# Mutating a nanobody against a Brevundimonas BLUF domain-containing protein

Target, a BLUF domain-containing protein from Brevundimonas sp.: MLERLVYVSTAARRQDLAGQAAAIAEEARTRNLEKGIGGALVAHDGHFVQALEGERPGLDQLLKRLEDDPRHYDLVLVDRWRVEERLFAGWAMAGVAMDAATRAGLDALIADRTLDPRPLVETLRGRAVPMSGTATYSAAAE

Starting nanobody, numbered sequentially like the target: QVQLVESGGGLVQVGGSLRLSCVVSGSSLRNASMGWYRQAPGKRREMVADIKFDDRTDYAGSVKGRFTISRDNAKKTSYLQMNNVKPEDTGVYYCRLLKLYEYWGQGTQVTVSS

In silico complex, binder last:
């Protein structure tokens, strides 16, 4: 049974959020491939936002690990739902090429974690890129 | 199953003190903030105090200097020390744990009498 979820958490350290996200993604990539998990991770305004999809048992196990990961705190599951097909096929952990619409969606969700995250997930997928320590908005490098 | 149980509410005279406790079962406090919120009749629930996983604290302006939040991770407990209470402190006080979900206690009534 395929599911997708979104969480928001607060970075425990504010310095070099892009580098932190890259390290998290690199660590997660192998594990996600083994568990059939895909998704996207973005660091923004002192927070991590992640969309994840996969089979329920693998997602449940990953959430338990994330709850106790010392790189962040106050992890909140925004929503979790069944899906018929993958959105992040081929992405064990995508980065996100930031633009104004993506920033606006992230700002809104961070400010109100009760919002429907589905529009933001579509935006993140449309801006998916290989994760790197330089995944920033400085570039028209889309 | 995560449960939050508040205690220590009751009647207190203006200028008095009261200590609220919140015991968490079914979860560790690791990586989680705890908070105290209150709701007066006809008003929205408002933040009173928050304590982060690393013990950093934040307070509503109306209680700063009078209330102190603390936590004991080994006992899975958060405390709210309420000193020099005022009539406007009357309300139902809720404990909150932010870990995967937002968990709330049942609330405990605090009534400040003149």
């Amino acid at each position: 049974m395929l599911e997708r979820l979104v969480y928001v958490s607060t970075a425990a350290r504010r310095q070099d959020l892009a580098g932190q996200a890259a390290a998290i993604a690199e660590e997660a990539r192998t594990r996600n491939l083994e568990k059939g998990i895909g998704g996207a991770l973005v660091a923004h305004d002192g927070h991590f936002v992640q969309a994840l999809e996969g089979e329920r048992p693998g997602l449940d196990q990953l959430l338990k690990r994330l709850e106790d990961d010392p790189r962040h705190y106050d992890l909140v599951l925004v929503d979790r739902w069944r899906v018929e097909e993958r959105l992040f096929a081929g992405w064990a952990m995508a980065g996100v090429a930031m633009d104004a619409a993506t920033r606006a969606g992230l700002d809104a969700l961070i400010a109100d974690r009760t919002l429907d995250p589905r529009p933001l997930v579509e935006t993140l997928r449309g801006r998916a890129v290989p994760m790197s320590g330089t995944a920033t908005y400085s570039a028209a490098a889309e | 199953q995560v449960q939050l149980v508040e205690s220590g509410g009751g009647l207190v005279q203006v200028g008095g003190s009261l200590r609220l406790s919140c015991v968490v079962s079914g979860s560790s406090l690791r990586n989680a903030s705890m908070g105290w919120y209150r709701q007066a009749p006809g008003k929205r629930r408002e933040m009173v105090a928050d304590i982060k996983f690393d013990d950093r604290t934040d307070y509503a302006g109306s209680v700063k200097g009078r209330f102190t939040i603390s936590r004991d991770n080994a006992k899975k407990t958060s405390y709210l020390q309420m000193n020099n209470v005022k009539p406007e402190d009357t309300g139902v006080y809720y404990c909150r744990l932010l870990k995967l979900y937002e968990y709330w206690g049942q609330g405990t009534q605090v009534t400040v009498s003149s």

All structures and binding changes described here are computational predictions, not experimental observations.

## Round 1

Mutating the nanobody's phenylalanine 53 to valine, in CDR2, makes predicted binding weaker. A smaller, branched side chain replaces the aromatic ring, but neither design can be placed reliably on the target, so contacts cannot explain the loss. The starting design remains the running best.

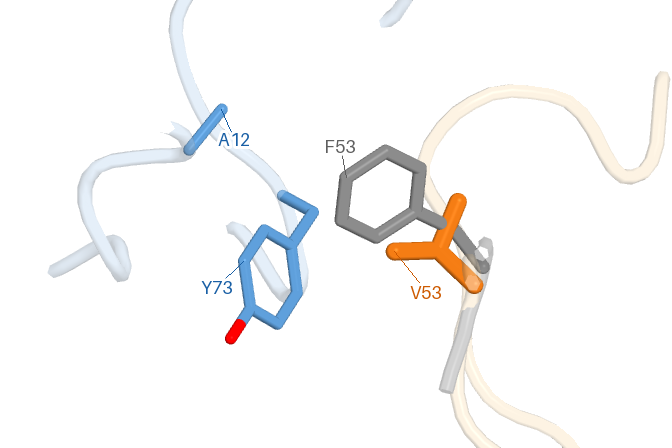
Phenylalanine 53 to valine near target Ala12 and Tyr73, with the old side chain gray, the new one orange and target residues blue. The close-ups each come from a single predicted structure, whose polar contacts are dashed; the text goes by what most predictions agree on, which may be fewer bonds.

## Round 2

Serine 33 to lysine in CDR1, with tyrosine 101 to valine in CDR3, is predicted to be harmful. The pair adds a positive charge and removes a ring. The binding mode stays uncertain, and both mutations are discarded.

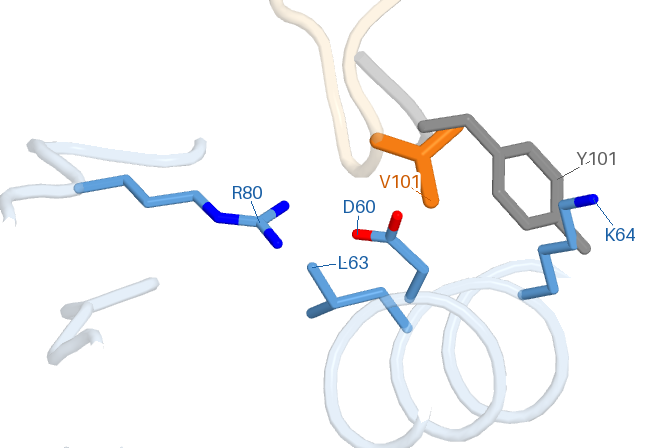
Tyrosine 101 to valine near target Asp60, Leu63, Lys64 and Arg80, with the old binder overlaid on the new pose.

## Round 3

A variant combining arginine 56 to asparagine in CDR2 and leucine 100 to phenylalanine in CDR3 underperforms in silico. It has one charge fewer and a bulkier hydrophobic residue, but no dependable pose shows which matters. Neither is kept.

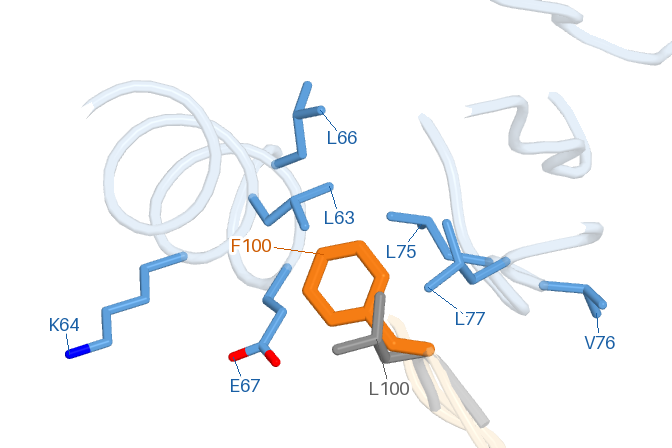
Leucine 100 to phenylalanine beside target Leu63, Glu67, Leu75 and Leu77.

## Round 4

With leucine 100 to aspartate and tyrosine 101 to phenylalanine, predicted binding is weaker. CDR3 gains an acid and loses a hydroxyl, while its position on the target remains unresolved. The starting design stands.

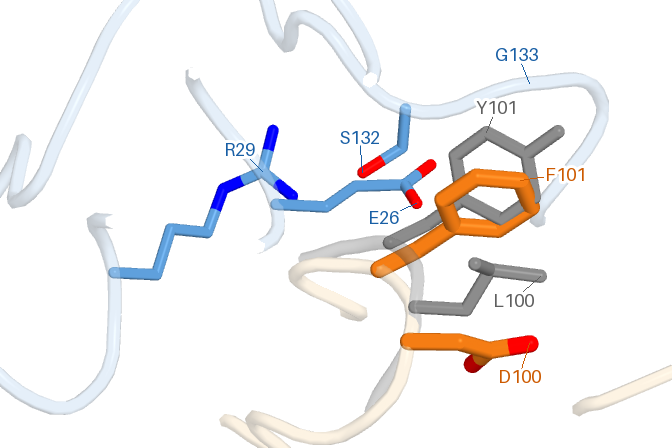
Leucine 100 to aspartate and tyrosine 101 to phenylalanine near target Glu26, Arg29 and Ser132, with the old binder overlaid on the new pose.

## Round 5

Phenylalanine 53 to glycine is predicted to be damaging and is dropped. Removing the side chain should loosen CDR2, although there is no trustworthy interface against which to check that idea.

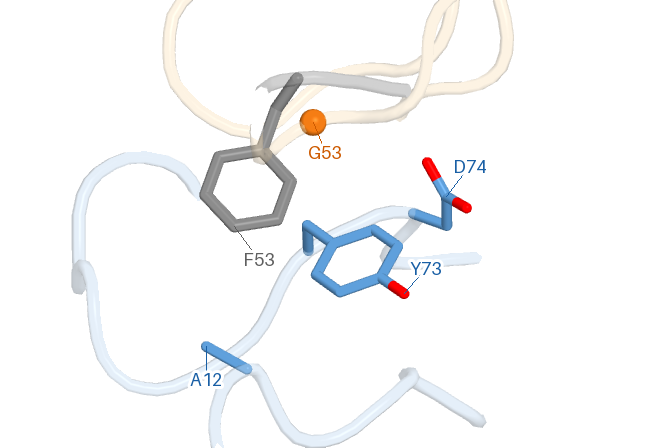
Phenylalanine 53 to glycine near target Ala12, Tyr73 and Asp74.

## Round 6

Alanine 32 to serine in CDR1, together with aspartate 55 to glycine in CDR2, is predicted to be advantageous, and this variant becomes the running best. A credible pose now emerges. Ser32 only grazes the target at Asp74, and Gly55 makes no lasting contact.

Direct contacts therefore explain little. The mutations may favor suitable loop shapes, or losing an acid may ease the approach to an acidic patch, but their contributions cannot be separated.

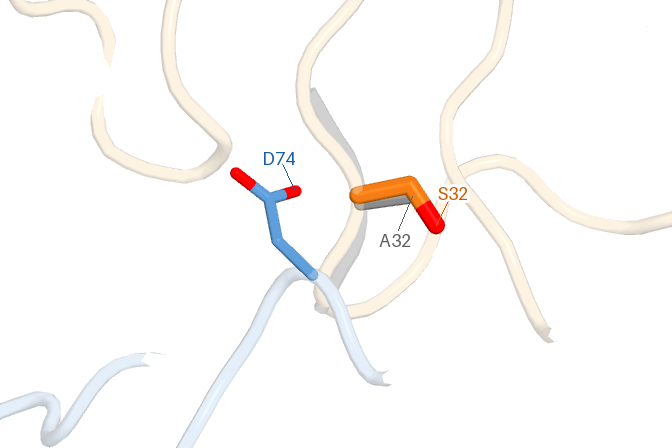
Alanine 32 to serine beside target Asp74.

## Round 7

Predicted binding is much weaker after serine 33 to aspartate and leucine 98 to phenylalanine, and both are rejected. In the running best, Ser33 hydrogen-bonds to target Asp74, including through the backbone, while Leu98 in CDR3 rests against target Asp74 and Val76. The variant has no reliable pose. An aspartate would plausibly repel Asp74, and the ring may crowd the same spot.

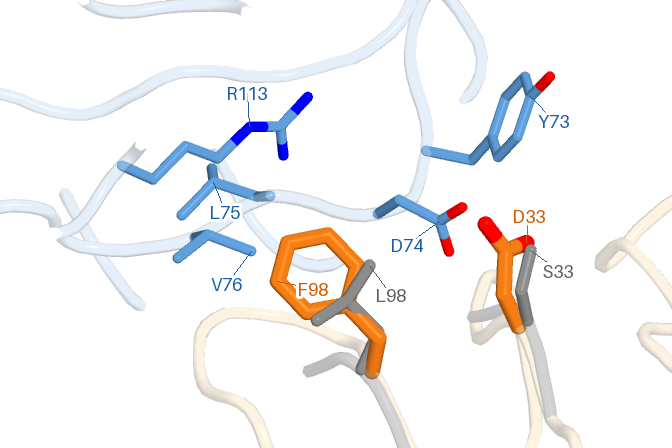
Serine 33 to aspartate and leucine 98 to phenylalanine near target Asp74, Val76 and Arg113, with the variant overlaid on the earlier pose.

## Round 8

Phenylalanine 53 to glycine, now made in the running best, is predicted to be severely damaging and is set aside. Phe53 lies against target Tyr73, whereas the glycine variant cannot be docked with confidence. Lost packing, extra loop flexibility or both could be responsible.

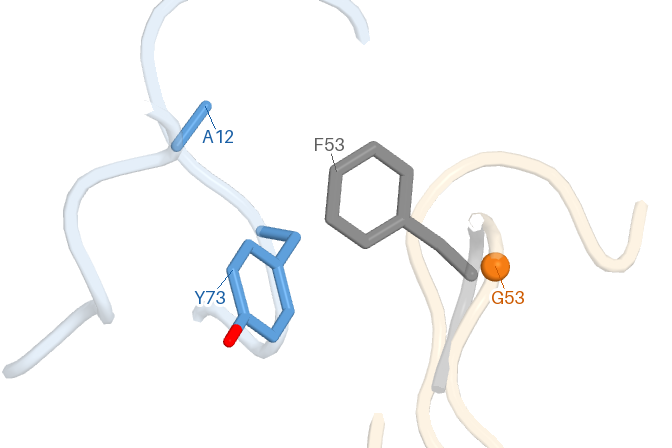
Phenylalanine 53 to glycine near target Ala12 and Tyr73, with the variant overlaid on the earlier pose.

## Round 9

Combining arginine 56 to serine with leucine 100 to asparagine greatly weakens predicted binding, leaving the running best unchanged. Arg56 hydrogen-bonds to target Tyr73. Leu100 nestles among target Leu63, Glu67 and Leu77, and its main chain pairs with that of target Leu75 and Leu77.

The variant loses this defined pose. A polar amide probably suits the leucine-lined site poorly, though the loss of Arg56 may contribute.

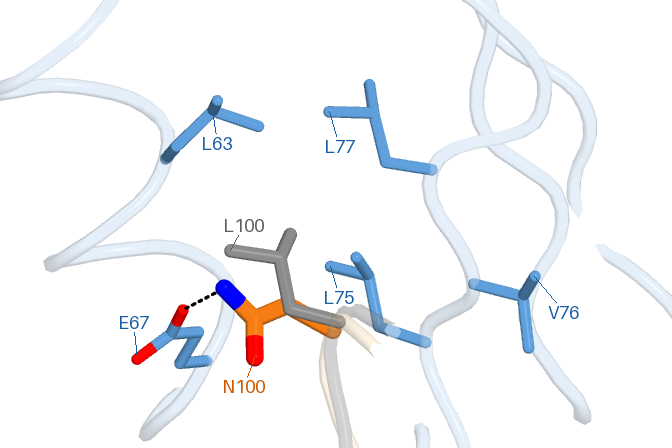
Leucine 100 to asparagine among target Leu63, Glu67, Leu75 and Leu77.

## Round 10

Arginine 30 to proline in CDR1, with leucine 98 to isoleucine, is predicted to be tolerated, with essentially no change, and is not carried forward. Ile98 preserves the packing against target Asp74 and Val76. Pro30 gives up the arginine's salt bridge to target Asp68 and merely brushes Glu67 and Asp68.

Elsewhere, the nanobody's Lys99 gains a salt bridge to target Glu67, and Arg56 loses its hydrogen bond to Tyr73. These gains and losses may offset one another.

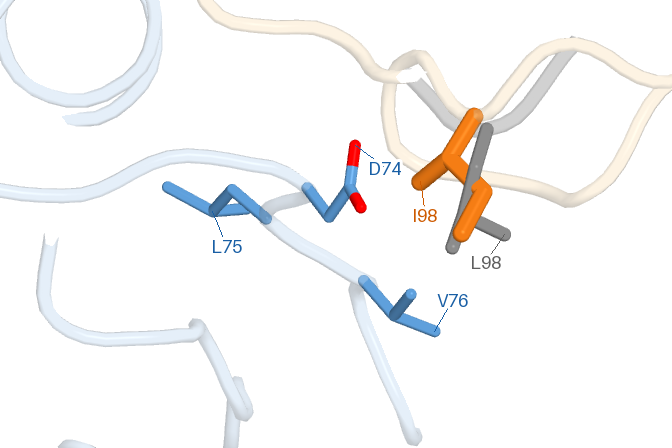
Leucine 98 to isoleucine beside target Asp74, Leu75 and Val76.

## Round 11

The variant with phenylalanine 53 to methionine and leucine 100 to isoleucine underperforms badly in silico and is discarded. The contacts of Phe53 with target Tyr73 and of Leu100 with the target's helix and strand give way to an uncertain pose. Both replacements are hydrophobic, which suggests that shape matters at one or both positions.

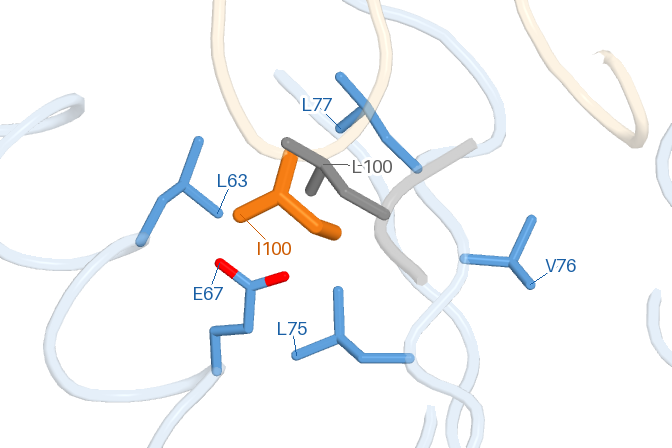
Leucine 100 to isoleucine among target Leu63, Glu67, Leu75 and Leu77.

## Round 12

Arginine 30 to isoleucine with leucine 100 to phenylalanine is predicted to be very harmful, and neither is retained. The pair removes the salt bridge to target Asp68 and enlarges the residue facing target Leu63 and Leu77, and no convincing pose survives. Since that salt bridge proved expendable in round 10, the ring is the likelier cause, though it is not tested alone.

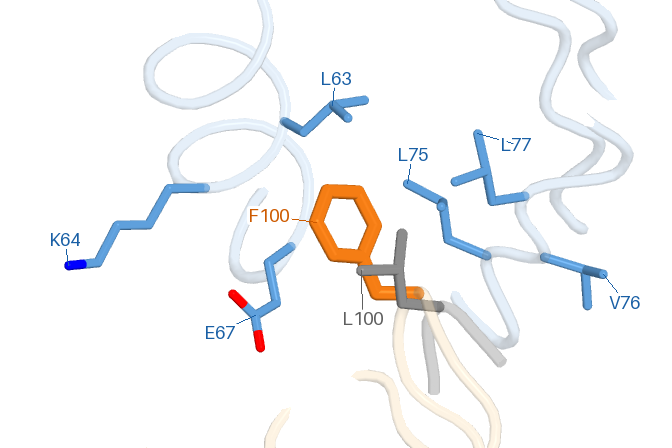
Leucine 100 to phenylalanine among target Leu63, Lys64, Glu67 and Leu77.

## Round 13

Leucine 98 to lysine and glutamate 102 to valine, both in CDR3, make predicted binding stronger and give a new running best. Lys98 keeps the packing against target Asp74 and Val76, despite approaching the like charge of target Arg113. Where Glu102 had no stable contact, Val102 meets target Val76.

The nanobody's Asn31 and Phe53 also gain contacts with target Asp68 and Ala12, respectively, while Arg56 loses its bond to Tyr73 and Leu100 its side-chain packing with Leu77. The new hydrophobic contact and a more positive loop could both help.

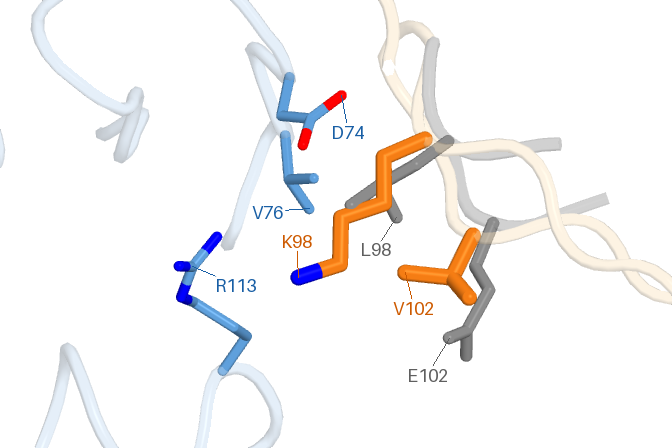
Leucine 98 to lysine and glutamate 102 to valine near target Asp74, Val76 and Arg113.

## Round 14

Phenylalanine 53 to proline strongly outperforms the running best in silico and replaces it. Pro53 still sits against target Tyr73 but no longer reaches Ala12. The nanobody's Asn31 also loses its packing with target Asp68 and a hydrogen bond to the His72 backbone.

The contacts, being fewer, do not explain the gain. Proline may hold CDR2 in a favorable shape, a restraint that valine, glycine and methionine would not supply in their earlier backgrounds.

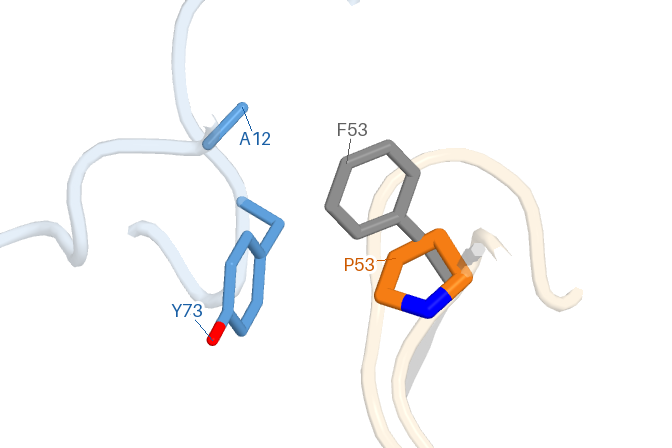
Phenylalanine 53 to proline near target Ala12 and Tyr73.

## Round 15

Tyrosine 101 to asparagine with valine 102 to serine leaves predicted binding far weaker, so both are dropped. Tyr101 lightly touches target Leu77 and Val102 contacts target Val76, but neither replacement holds a steady contact. Lys98 also withdraws from target Val76 and Arg113.

Arg56 regains its bond to target Tyr73 and Leu100 now contacts Leu75, evidently without compensating. The pattern suggests that this target strand needs nonpolar cover.

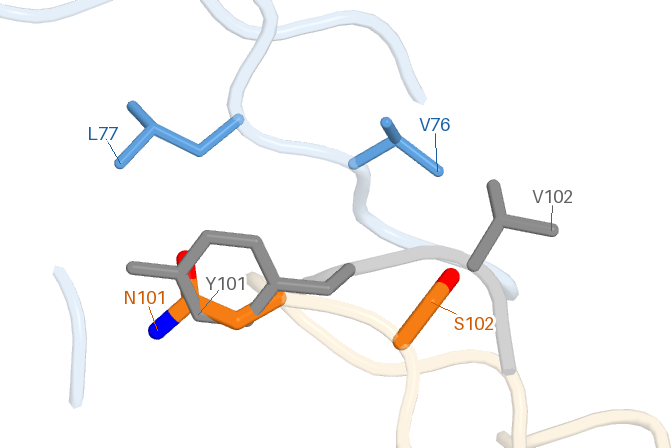
Tyrosine 101 to asparagine and valine 102 to serine beside target Val76 and Leu77.

## Round 16

Lysine 52 to proline in CDR2 is predicted to be harmless but brings no clear gain, so Lys52 stays. Both residues lean on target Tyr73, suggesting that this contact depends on the hydrocarbon part of the side chain more than on charge.

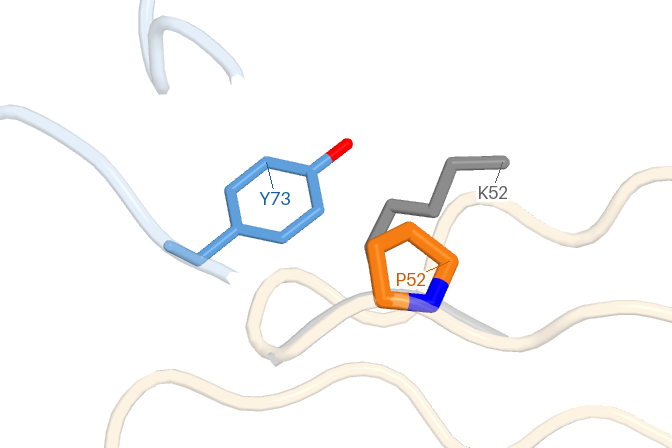
Lysine 52 to proline beside target Tyr73.

## Round 17

Serine 32 to glycine, with aspartate 58 to asparagine in CDR2, sharply weakens predicted binding and is not adopted. Ser32 only skims target Tyr73 and Asp74, and Asp58 has no persistent contact, yet the pose becomes unreliable. Contacts offer little explanation, and either mutation might unsettle its loop.

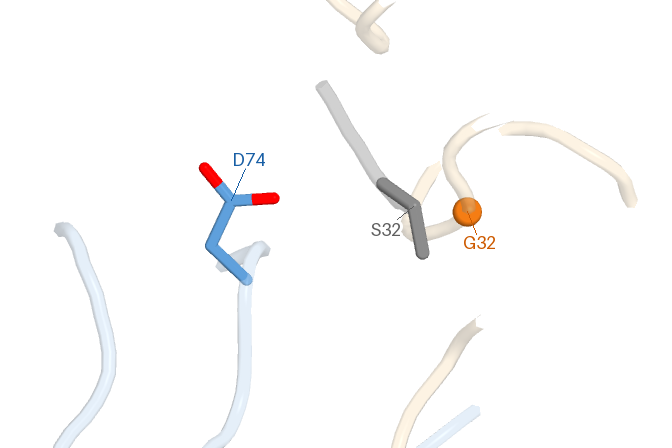
Serine 32 to glycine beside target Asp74.

## The final design and what the target favors

The overall best comes from round 14 and carries alanine 32 to serine, phenylalanine 53 to proline, aspartate 55 to glycine, leucine 98 to lysine and glutamate 102 to valine. Its interface is confidently modelled, and its predicted binding is far stronger than that of the starting design.

Final nanobody: QVQLVESGGGLVQVGGSLRLSCVVSGSSLRNSSMGWYRQAPGKRREMVADIKPDGRTDYAGSVKGRFTISRDNAKKTSYLQMNNVKPEDTGVYYCRLKKLYVYWGQGTQVTVSS

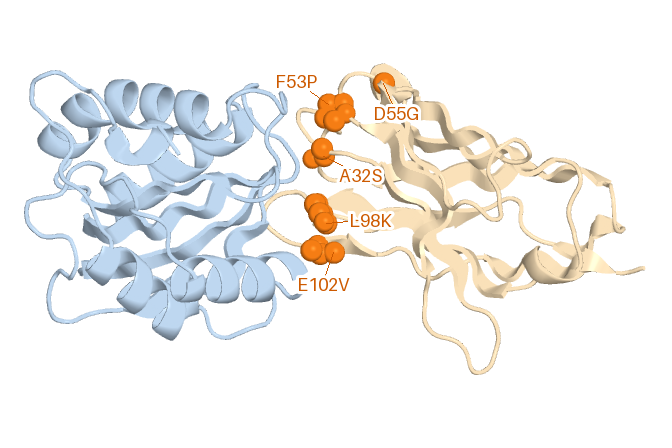
The final complex, with the target pale blue, the nanobody pale orange and side chains that differ from the start as orange spheres.

The predictions favor a binder that follows the target from the helix bearing Glu67 and Asp68, through the loop containing Tyr73 and Asp74, to the strand at Val76 and Leu77. CDR1 supplies small polar groups. Asn31 hydrogen-bonds to the backbone of target Glu67, Asp68, Asp69 and Asp74 and touches Tyr73, while Ser33 bonds to Asp74. In CDR2, proline is preferred at 53, and either lysine or proline at 52 can cover target Tyr73.

In CDR3, the predictions favor leucine at 100, which contacts target Glu67 and Leu77 and pairs its backbone with Leu75 and Leu77. Target Val76 is best covered by Lys98 and Val102, a combination whose members are not tested separately.

Glycine at 53 is the clearest thing to avoid. Evidence from paired mutations also argues against charged residues at 33, replacing Leu100, small polar residues at 101 and 102, and combining Gly32 with Asn58.